# Editing a nanobody against the sulfur carrier protein CysO

The target is CysO from Planctomycetia, or possibly one domain of it: MNLVIPTALRKHCDGRKQIELTASTVGDALEGIAKDYPELHAALIGPDGDVASHINLFVNDQNVRDLSGLQTVAGERDELLIVSALAGG

The starting binder is a nanobody: QVQLQESGGGLVQAGGSLRLSCAASGSISEIITMGWYRQAPGKQREFVAISRYERLLYAGSVKGRFTISRDNAKNTVYLQMNSLEPEDTAVYYCNVETDDGNYWGQGTQVTVSA

The two are predicted to dock like this:
């Protein structure tokens, strides 16, 4: 699946606009970034291990909060879009 | 760089409608996303709706009641809010993501009375 990074978070992943990941769920995909981009992972996953409250993740056009959250199934052809409500400066 | 001006907020009774507008001006590079977020008193800012290129995405709580649209010729995004509920009361913020920046408006108050 293809993780699409909003401009505000690209400072946490060396300026990358997108990251290609191999996983079967949204949660597994996000754990896949923790080694290489720990600050990006920390921005997406709250202290309770769920999606951070100001973050919305979309599998194509569907918000994972309306699906199975981090257990939402997604495959190689899917796009995982990050939408952050964090106020910029 | 980019300046954002929201308008269209106000006081409305439950069941009513409002239309928000946000115009982007200044030195504008490619606009990727235009959207709306809101913050109720004592809560974190939350996603409402975005237009990312041709894709329209909504929060579950507003889907079917709110419609986002944009006029690329005017660099303006709109939020049509129908069937408003008291829980929609918040300051609504416009957000614009360009290829090189992320910009926020000053906010416009929407108040829905019972």
């Amino acid at each position: 699946m293809n993780l699409v990074i909003p401009t505000a978070l690209r400072k946490h992943c060396d300026g990358r606009k997108q990251i290609e990941l191999t996983a079967s769920t949204v949660g597994d995909a996000l754990e896949g970034i923790a080694k290489d981009y720990p600050e990006l992972h920390a921005a997406l996953i709250g202290p309770d291990g769920d999606v951070a409250s100001h973050i919305n993740l979309f599998v194509n056009d569907q918000n994972v909060r309306d699906l199975s959250g981090l257990q939402t199934v997604a495959g190689e052809r899917d796009e995982l879009l990050i939408v952050s409500a964090l106020a910029g400066g | 760089q980019v300046q954002l001006q929201e308008s269209g907020g106000g006081l409305v009774q439950a069941g009513g409608s409002l239309r928000l507008s946000c115009a982007a001006s200044g030195s504008i590079s490619e606009i990727i996303t235009m959207g709306w977020y809101r913050q109720a008193p004592g809560k974190q800012r939350e996603f409402v709706a975005i237009s990312r290129y041709e894709r329209l995405l909504y929060a579950g709580s507003v889907k079917g009641r709110f419609t986002i649209s944009r006029d690329n010729a005017k660099n303006t995004v709109y939020l049509q809010m129908n069937s408003l509920e008291p829980e929609d009361t918040a300051v609504y913020y416009c957000n614009v993501e360009t290829d090189d920046g992320n910009y926020w408006g000053q906010g416009t108050q929407v108040t829905v009375s019972a």

Residues are numbered sequentially along each chain, without an antibody numbering scheme. All structures and outcomes here come from computation, not experiment.

The site centers on target strands bearing Phe58, Leu81 and Val83, covered at the start by the binder's framework Phe47 and Tyr37 and by CDR2. Beside them, target Asp61 and Glu79 pair with binder Arg55. CDR3 reaches target Thr7 and Arg10 on a helix, while binder Trp104 lies against the target's C-terminal tail. Each mutant is compared with the parent sequence, meaning the best design so far.

## CDR3 beside the helix

We begin with glutamate in place of binder Asp99, which only grazes target Arg10. If this edit is introduced, predicted binding stays about the same, and the parent sequence is kept. Glu99 forms a salt bridge with target Lys17, and binder Lys63 gains one with target Asp66. Exposed charge pairs compete with water, which may explain why these add little.

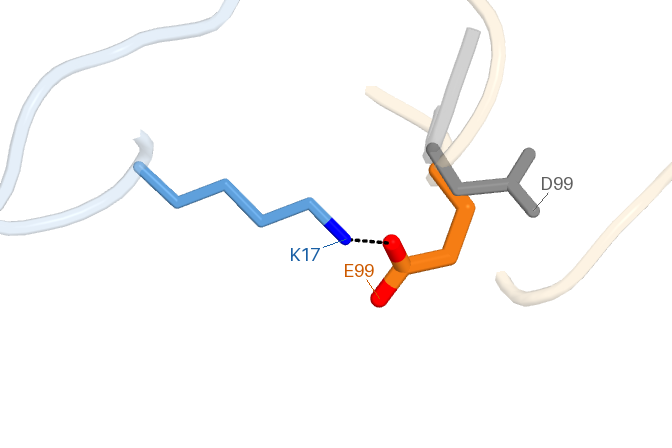
Glutamate in place of binder Asp99 near target Lys17, with the old side chain gray, the new one orange and target residues blue. Only one of the repeated predictions is pictured each time, with dashes for its possible hydrogen bonds; the text counts only contacts that most of the models share.

Next comes leucine in place of binder Glu97, which rests against target Pro6 and Thr7, hydrogen-bonds to Thr7 and pairs with Arg10. Introduced into this binder, the edit is a predicted improvement and enters the parent sequence. Leu97 trades those contacts for one with the target's terminal Gly89, and binder Thr33 and Tyr37 also engage the tail, while Trp104 loses its contacts there. A better fit around the tail may outweigh the lost polar bonds.

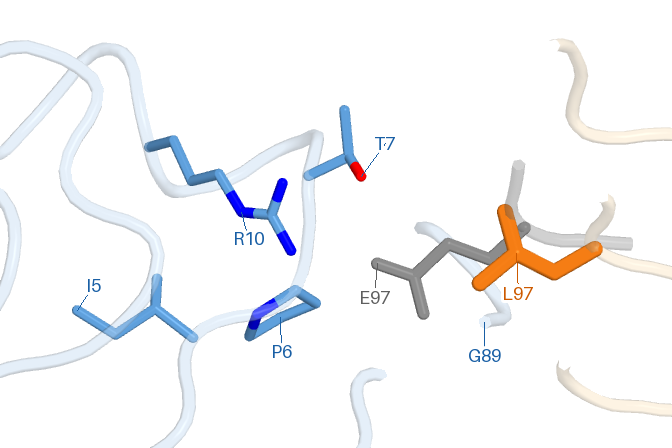
Leucine in place of binder Glu97, with target Pro6, Thr7, Arg10 and Gly89.

## The strand face and the tail

In CDR2, arginine goes in place of binder Leu57, which lies against target Phe58 and Asp61. This mutant is predicted to bind far more loosely and is set aside. It has no reliable modelled pose, so there are no contacts to explain the result.

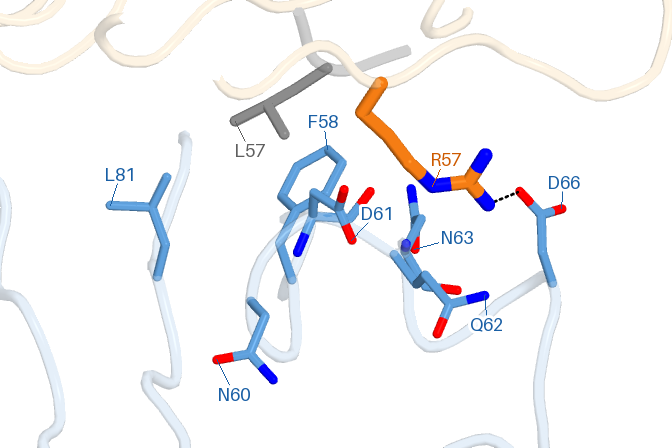
Arginine in place of binder Leu57, with target Phe58, Asn60, Asp61 and Leu81.

The next mutant combines arginine in place of binder Leu57 with aspartate in place of Leu97, changing the residues that touch target Phe58 and Asp61 on one side and Gly89 on the other. The modelled complex is likely far tighter, and both edits enter the parent sequence. Arg57 lies along target Phe58 and Leu81, hydrogen-bonds to the Asn60 backbone and forms salt bridges with Asp61 and Glu79. Asp97 hydrogen-bonds to the side chain and backbone of target Thr7 while still touching Gly89.

This mutant differs from the previous one only at binder position 97, so aspartate matters greatly when Arg57 is present. It may anchor a pose in which the arginine can reach its partners. Aspartate is not tested with Leu57, so arginine's share of the gain is uncertain.

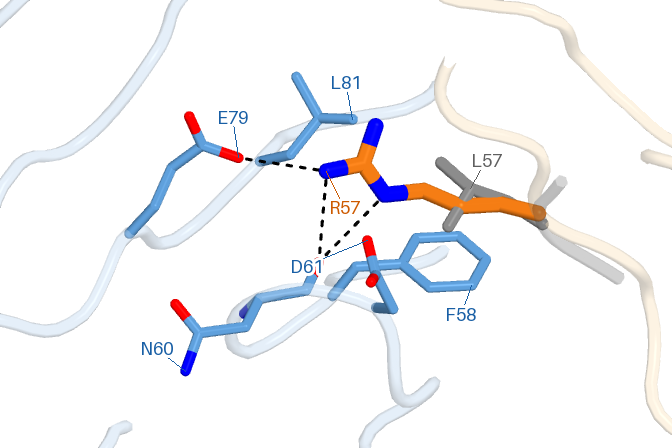
Arginine in place of binder Leu57, with target Phe58, Asn60, Asp61, Glu79 and Leu81.

Now histidine goes in place of binder Asp97, the partner of target Thr7, and glutamine in place of Asn102, which brushes target Ala87 through Gly89. With these edits, binding is expected to weaken greatly, and neither is kept. His97 only skims target Pro6 and Thr7, Gln102 makes little contact, and binder Asn95 loses its hydrogen bond to target Gly89. Losing the bonds to Thr7 may contribute, but the two edits cannot be separated.

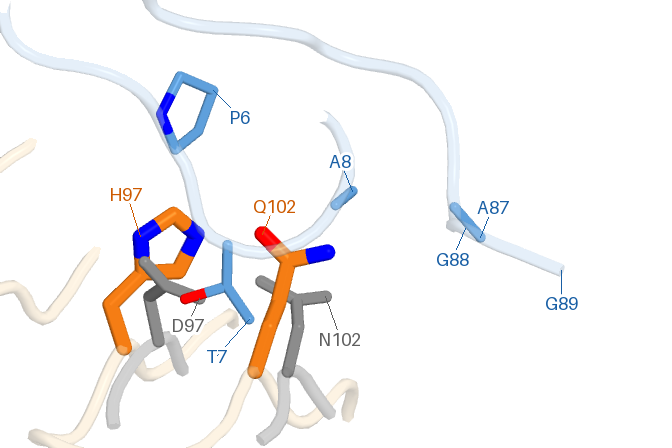
Histidine in place of binder Asp97 and glutamine in place of Asn102, with target Pro6, Thr7 and Ala87 through Gly89.

Histidine next goes in place of binder Arg57, which spans target Phe58 and Leu81 and bonds to Asn60, Asp61 and Glu79. The edit is a large predicted setback and is dropped. His57 still touches target Phe58, Asp61 and Leu81 but makes none of the polar bonds, probably because it is shorter and mostly uncharged. Binder Arg52 picks up target Glu79, while Tyr37 and Arg45 lose hydrogen bonds to the tail.

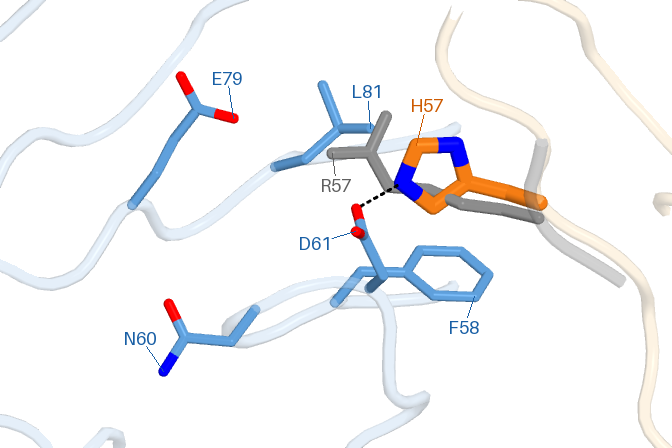
Histidine in place of binder Arg57, with target Phe58, Asn60, Asp61, Glu79 and Leu81.

Consider tyrosine in place of binder Asn95, which hydrogen-bonds to the backbone of target Gly89. This mutant is predicted to hold the target far more loosely, so Asn95 stays. No dependable pose emerges. A bulky ring may crowd the space where the target's tail ends.

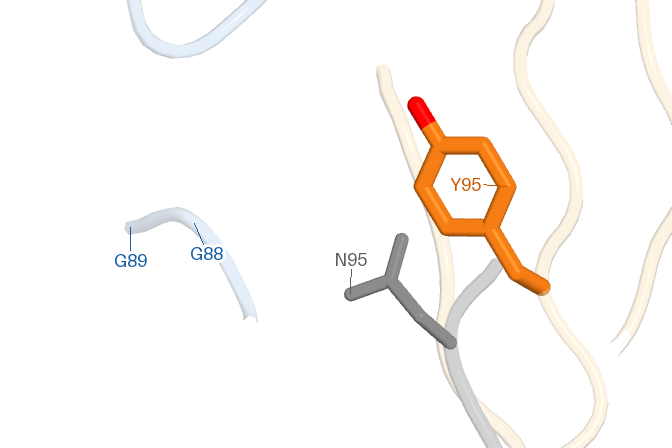
Tyrosine in place of binder Asn95, with target Gly88 and Gly89.

## CDR2 and the acidic patch

Here glutamine goes in place of binder Arg55, which pairs with target Asp61 and Glu79, and serine in place of Tyr58, which lightly contacts target Phe58 and Asn63. The resulting complex is likely far looser in the prediction, and both edits are discarded. The binder cannot be placed with confidence. Removing a positive charge beside the acidic patch is a plausible cause, though losing the tyrosine could matter as much.

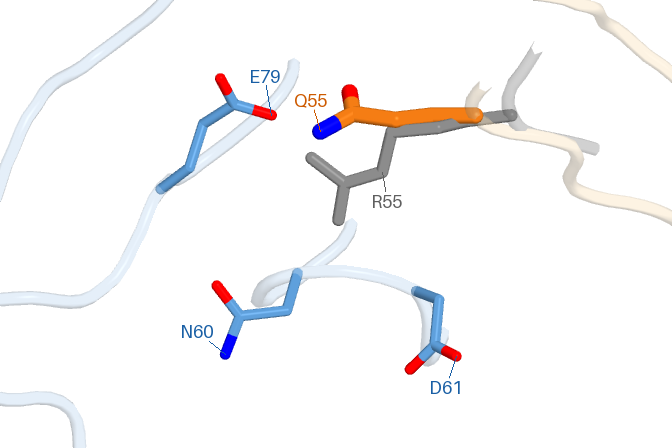
Glutamine in place of binder Arg55, with target Asn60, Asp61 and Glu79.

Aspartate then goes in place of binder Glu54, which has no lasting contact with the target. With this edit, computed binding is essentially unchanged, and the parent sequence stands. Asp54 also stays clear of the target, so shortening the side chain while keeping its charge presumably disturbs little.

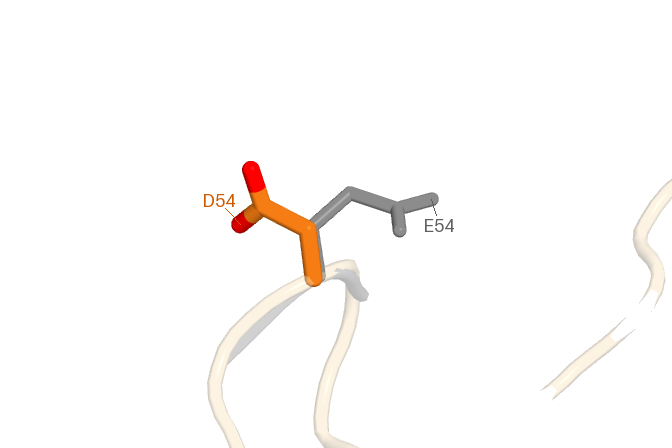
Aspartate in place of binder Glu54, with no target residue close enough to draw.

We return to binder Arg57 and its bonds to target Asn60, Asp61 and Glu79, putting asparagine in its place. The predicted setback is large, and the edit is not kept. Asn57 touches only target Phe58. Binder Arg52 pairs with target Glu79, but Arg55 loses Asp61. A short, neutral amide apparently cannot supply arginine's reach or charge.

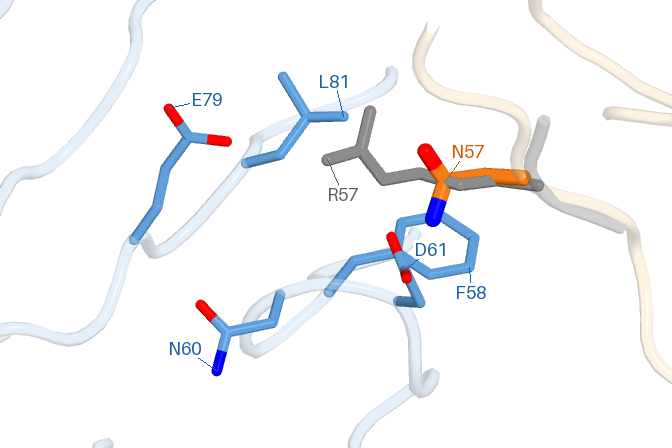
Asparagine in place of binder Arg57, with target Phe58, Asn60, Asp61, Glu79 and Leu81.

Serine in place of binder Arg57 changes the same link to the target's strand face and acidic patch. This mutant is expected to bind far more loosely, so arginine remains. Ser57 keeps only the contact with target Phe58. Binder Ile50 and Arg52 gain contacts on the strands, but Tyr37, Gln44 and Arg45 lose hydrogen bonds, suggesting that the binder shifts when the long side chain is removed.

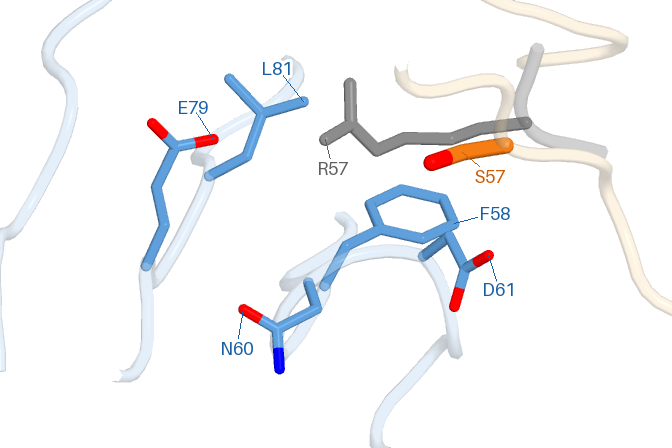
Serine in place of binder Arg57, with target Phe58, Asn60, Asp61, Glu79 and Leu81.

Nearby, histidine goes in place of binder Arg52, which rests on target Leu81. The computed complex is likely far looser, and the edit is set aside. His52 still touches Leu81, so the local contacts do not explain the drop. Binder Tyr37 and Arg45 lose hydrogen bonds to the target's tail, which may reflect a wider change in fit.

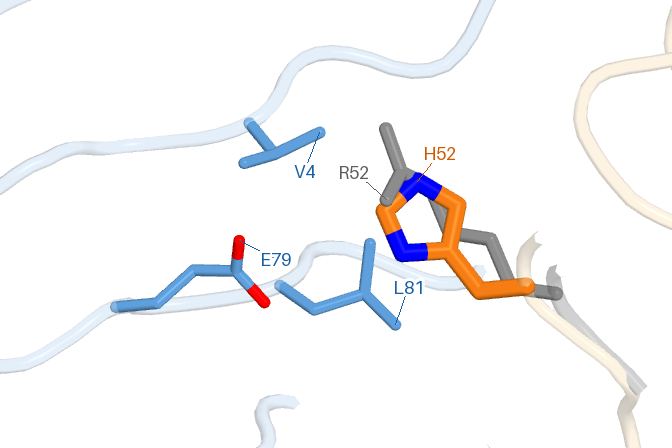
Histidine in place of binder Arg52, with target Val4, Glu79 and Leu81.

## The CDR loops around the site

In CDR3, glutamate goes in place of binder Asp100, which makes no consistent target contact. If this edit is introduced, binding is predicted to improve, and Glu100 joins the parent sequence. It makes no consistent contact either, but neighboring Asp99 gains a salt bridge with target Arg10. The benefit may be indirect, through the positioning of the loop.

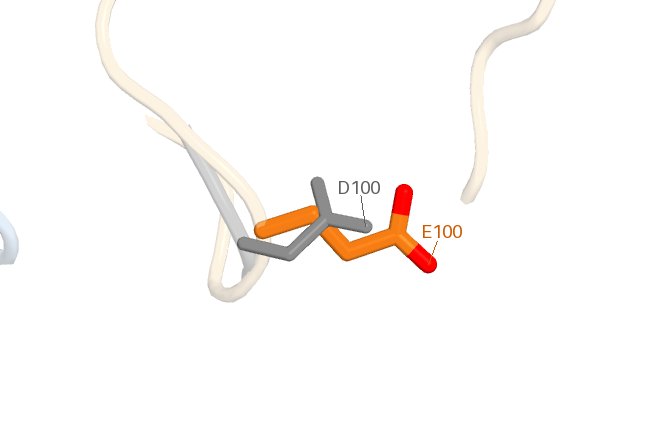
Glutamate in place of binder Asp100, with no target residue close enough to draw.

Arginine next goes in place of binder Tyr58, which just brushes target Phe58 and Asn63. This is a large setback for predicted binding, so tyrosine stays. Arg58 grazes only Phe58, and despite new contacts elsewhere, binder Tyr37 and Arg45 lose hydrogen bonds to the target's tail. So light a contact hardly explains the drop, and the tyrosine may instead support the shape of CDR2.

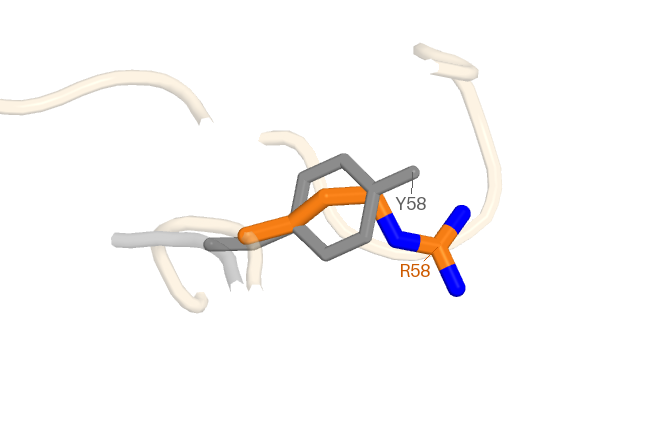
Arginine in place of binder Tyr58, with no target residue close enough to draw.

Now serine goes in place of binder Asp99, which in this parent sequence forms salt bridges with target Arg10 and Lys17. The mutant is predicted to bind more loosely and is dropped. Ser99 has no lasting target contact. Since glutamate was tolerated here earlier, negative charge probably matters more than exact length.

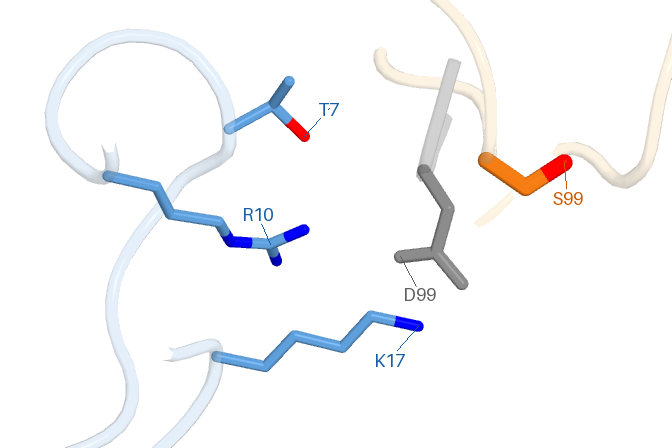
Serine in place of binder Asp99, with target Thr7, Arg10 and Lys17.

Lysine goes in place of binder Tyr58, the light contact with target Phe58 and Asn63. The complex is expected to be far looser, and the parent sequence is unchanged. No reliable pose is found. This fits a supporting role for the tyrosine, although a poorly tolerated positive charge could also explain both the lysine and arginine results.

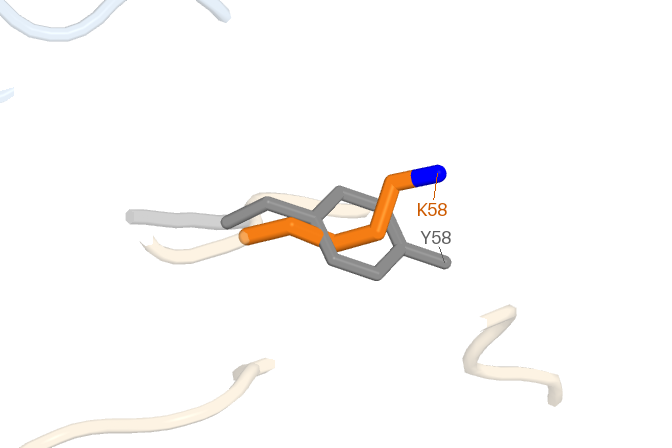
Lysine in place of binder Tyr58, with no target residue close enough to draw.

Serine in place of binder Arg57, the partner of target Asp61 and Glu79, is tried again, now with Glu100 present. Predicted binding weakens greatly, and the edit is discarded. Ser57 again touches only target Phe58, and the same framework hydrogen bonds disappear. Binder Arg52 forms a salt bridge with target Glu79, but this apparently cannot replace what Arg57 provides.

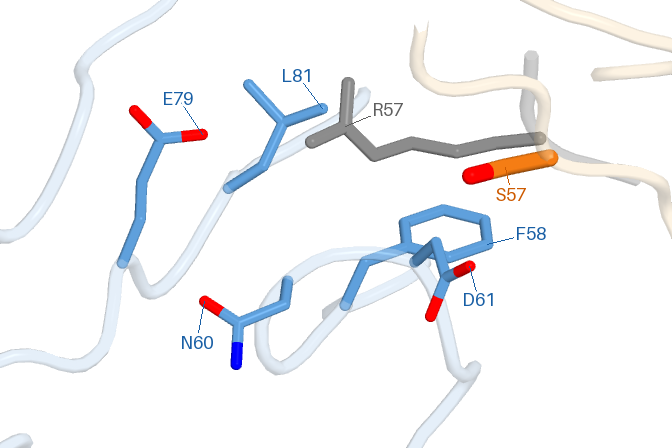
Serine in place of binder Arg57, with target Phe58, Asn60, Asp61, Glu79 and Leu81.

Another mutant has valine in place of binder Thr33, a CDR1 residue that grazes target Gly89, and phenylalanine in place of Asp99, the partner of target Arg10 and Lys17. Together they are a large predicted setback, and neither is kept. The pose is too uncertain to read. Losing the charge at position 99 probably contributes, as with serine, but valine's share is unknown.

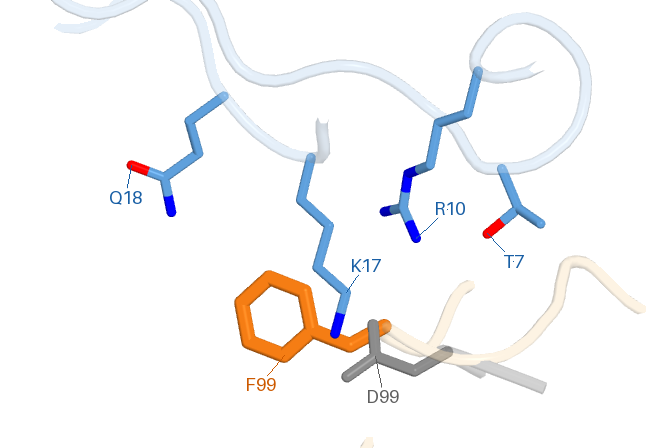
Phenylalanine in place of binder Asp99, with target Thr7, Arg10, Lys17 and Gln18.

## What the target wants from a binder

The best design overall has arginine in place of Leu57, aspartate in place of Glu97 and glutamate in place of Asp100: QVQLQESGGGLVQAGGSLRLSCAASGSISEIITMGWYRQAPGKQREFVAISRYERLRYAGSVKGRFTISRDNAKNTVYLQMNSLEPEDTAVYYCNVDTDEGNYWGQGTQVTVSA

It is predicted to bind far better than the starting nanobody, with a confidently modelled interface.

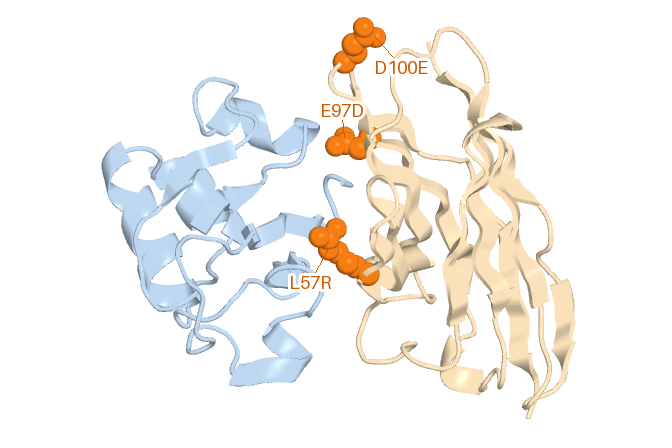
The whole final complex, with the target pale blue, the binder pale orange and side chains that differ from the start as orange spheres.

The predictions favor long, positively charged side chains where the target's hydrophobic strands meet its acidic patch. Binder Arg57 covers target Phe58 and Leu81 and joins Arg55 in pairing with Asp61 and Glu79. That arrangement is favored with aspartate at binder position 97, bonded to target Thr7, but not with leucine there. An acid at binder position 99 suits target Arg10 and Lys17, perhaps helped by Glu100.

The framework completes the modelled interface, though it is not edited here. Binder Phe47 and Tyr37 provide aromatic cover for target Val83, and Tyr37 and Arg45, together with CDR3 Asn95, hydrogen-bond to the backbone of the target's tail.

The predictions argue against short polar side chains or histidine at binder position 57, a bulky ring at 95 and loss of the negative charge at 99. They also favor keeping Arg52 and Tyr58, whose replacements fare much worse than their modest contacts would suggest.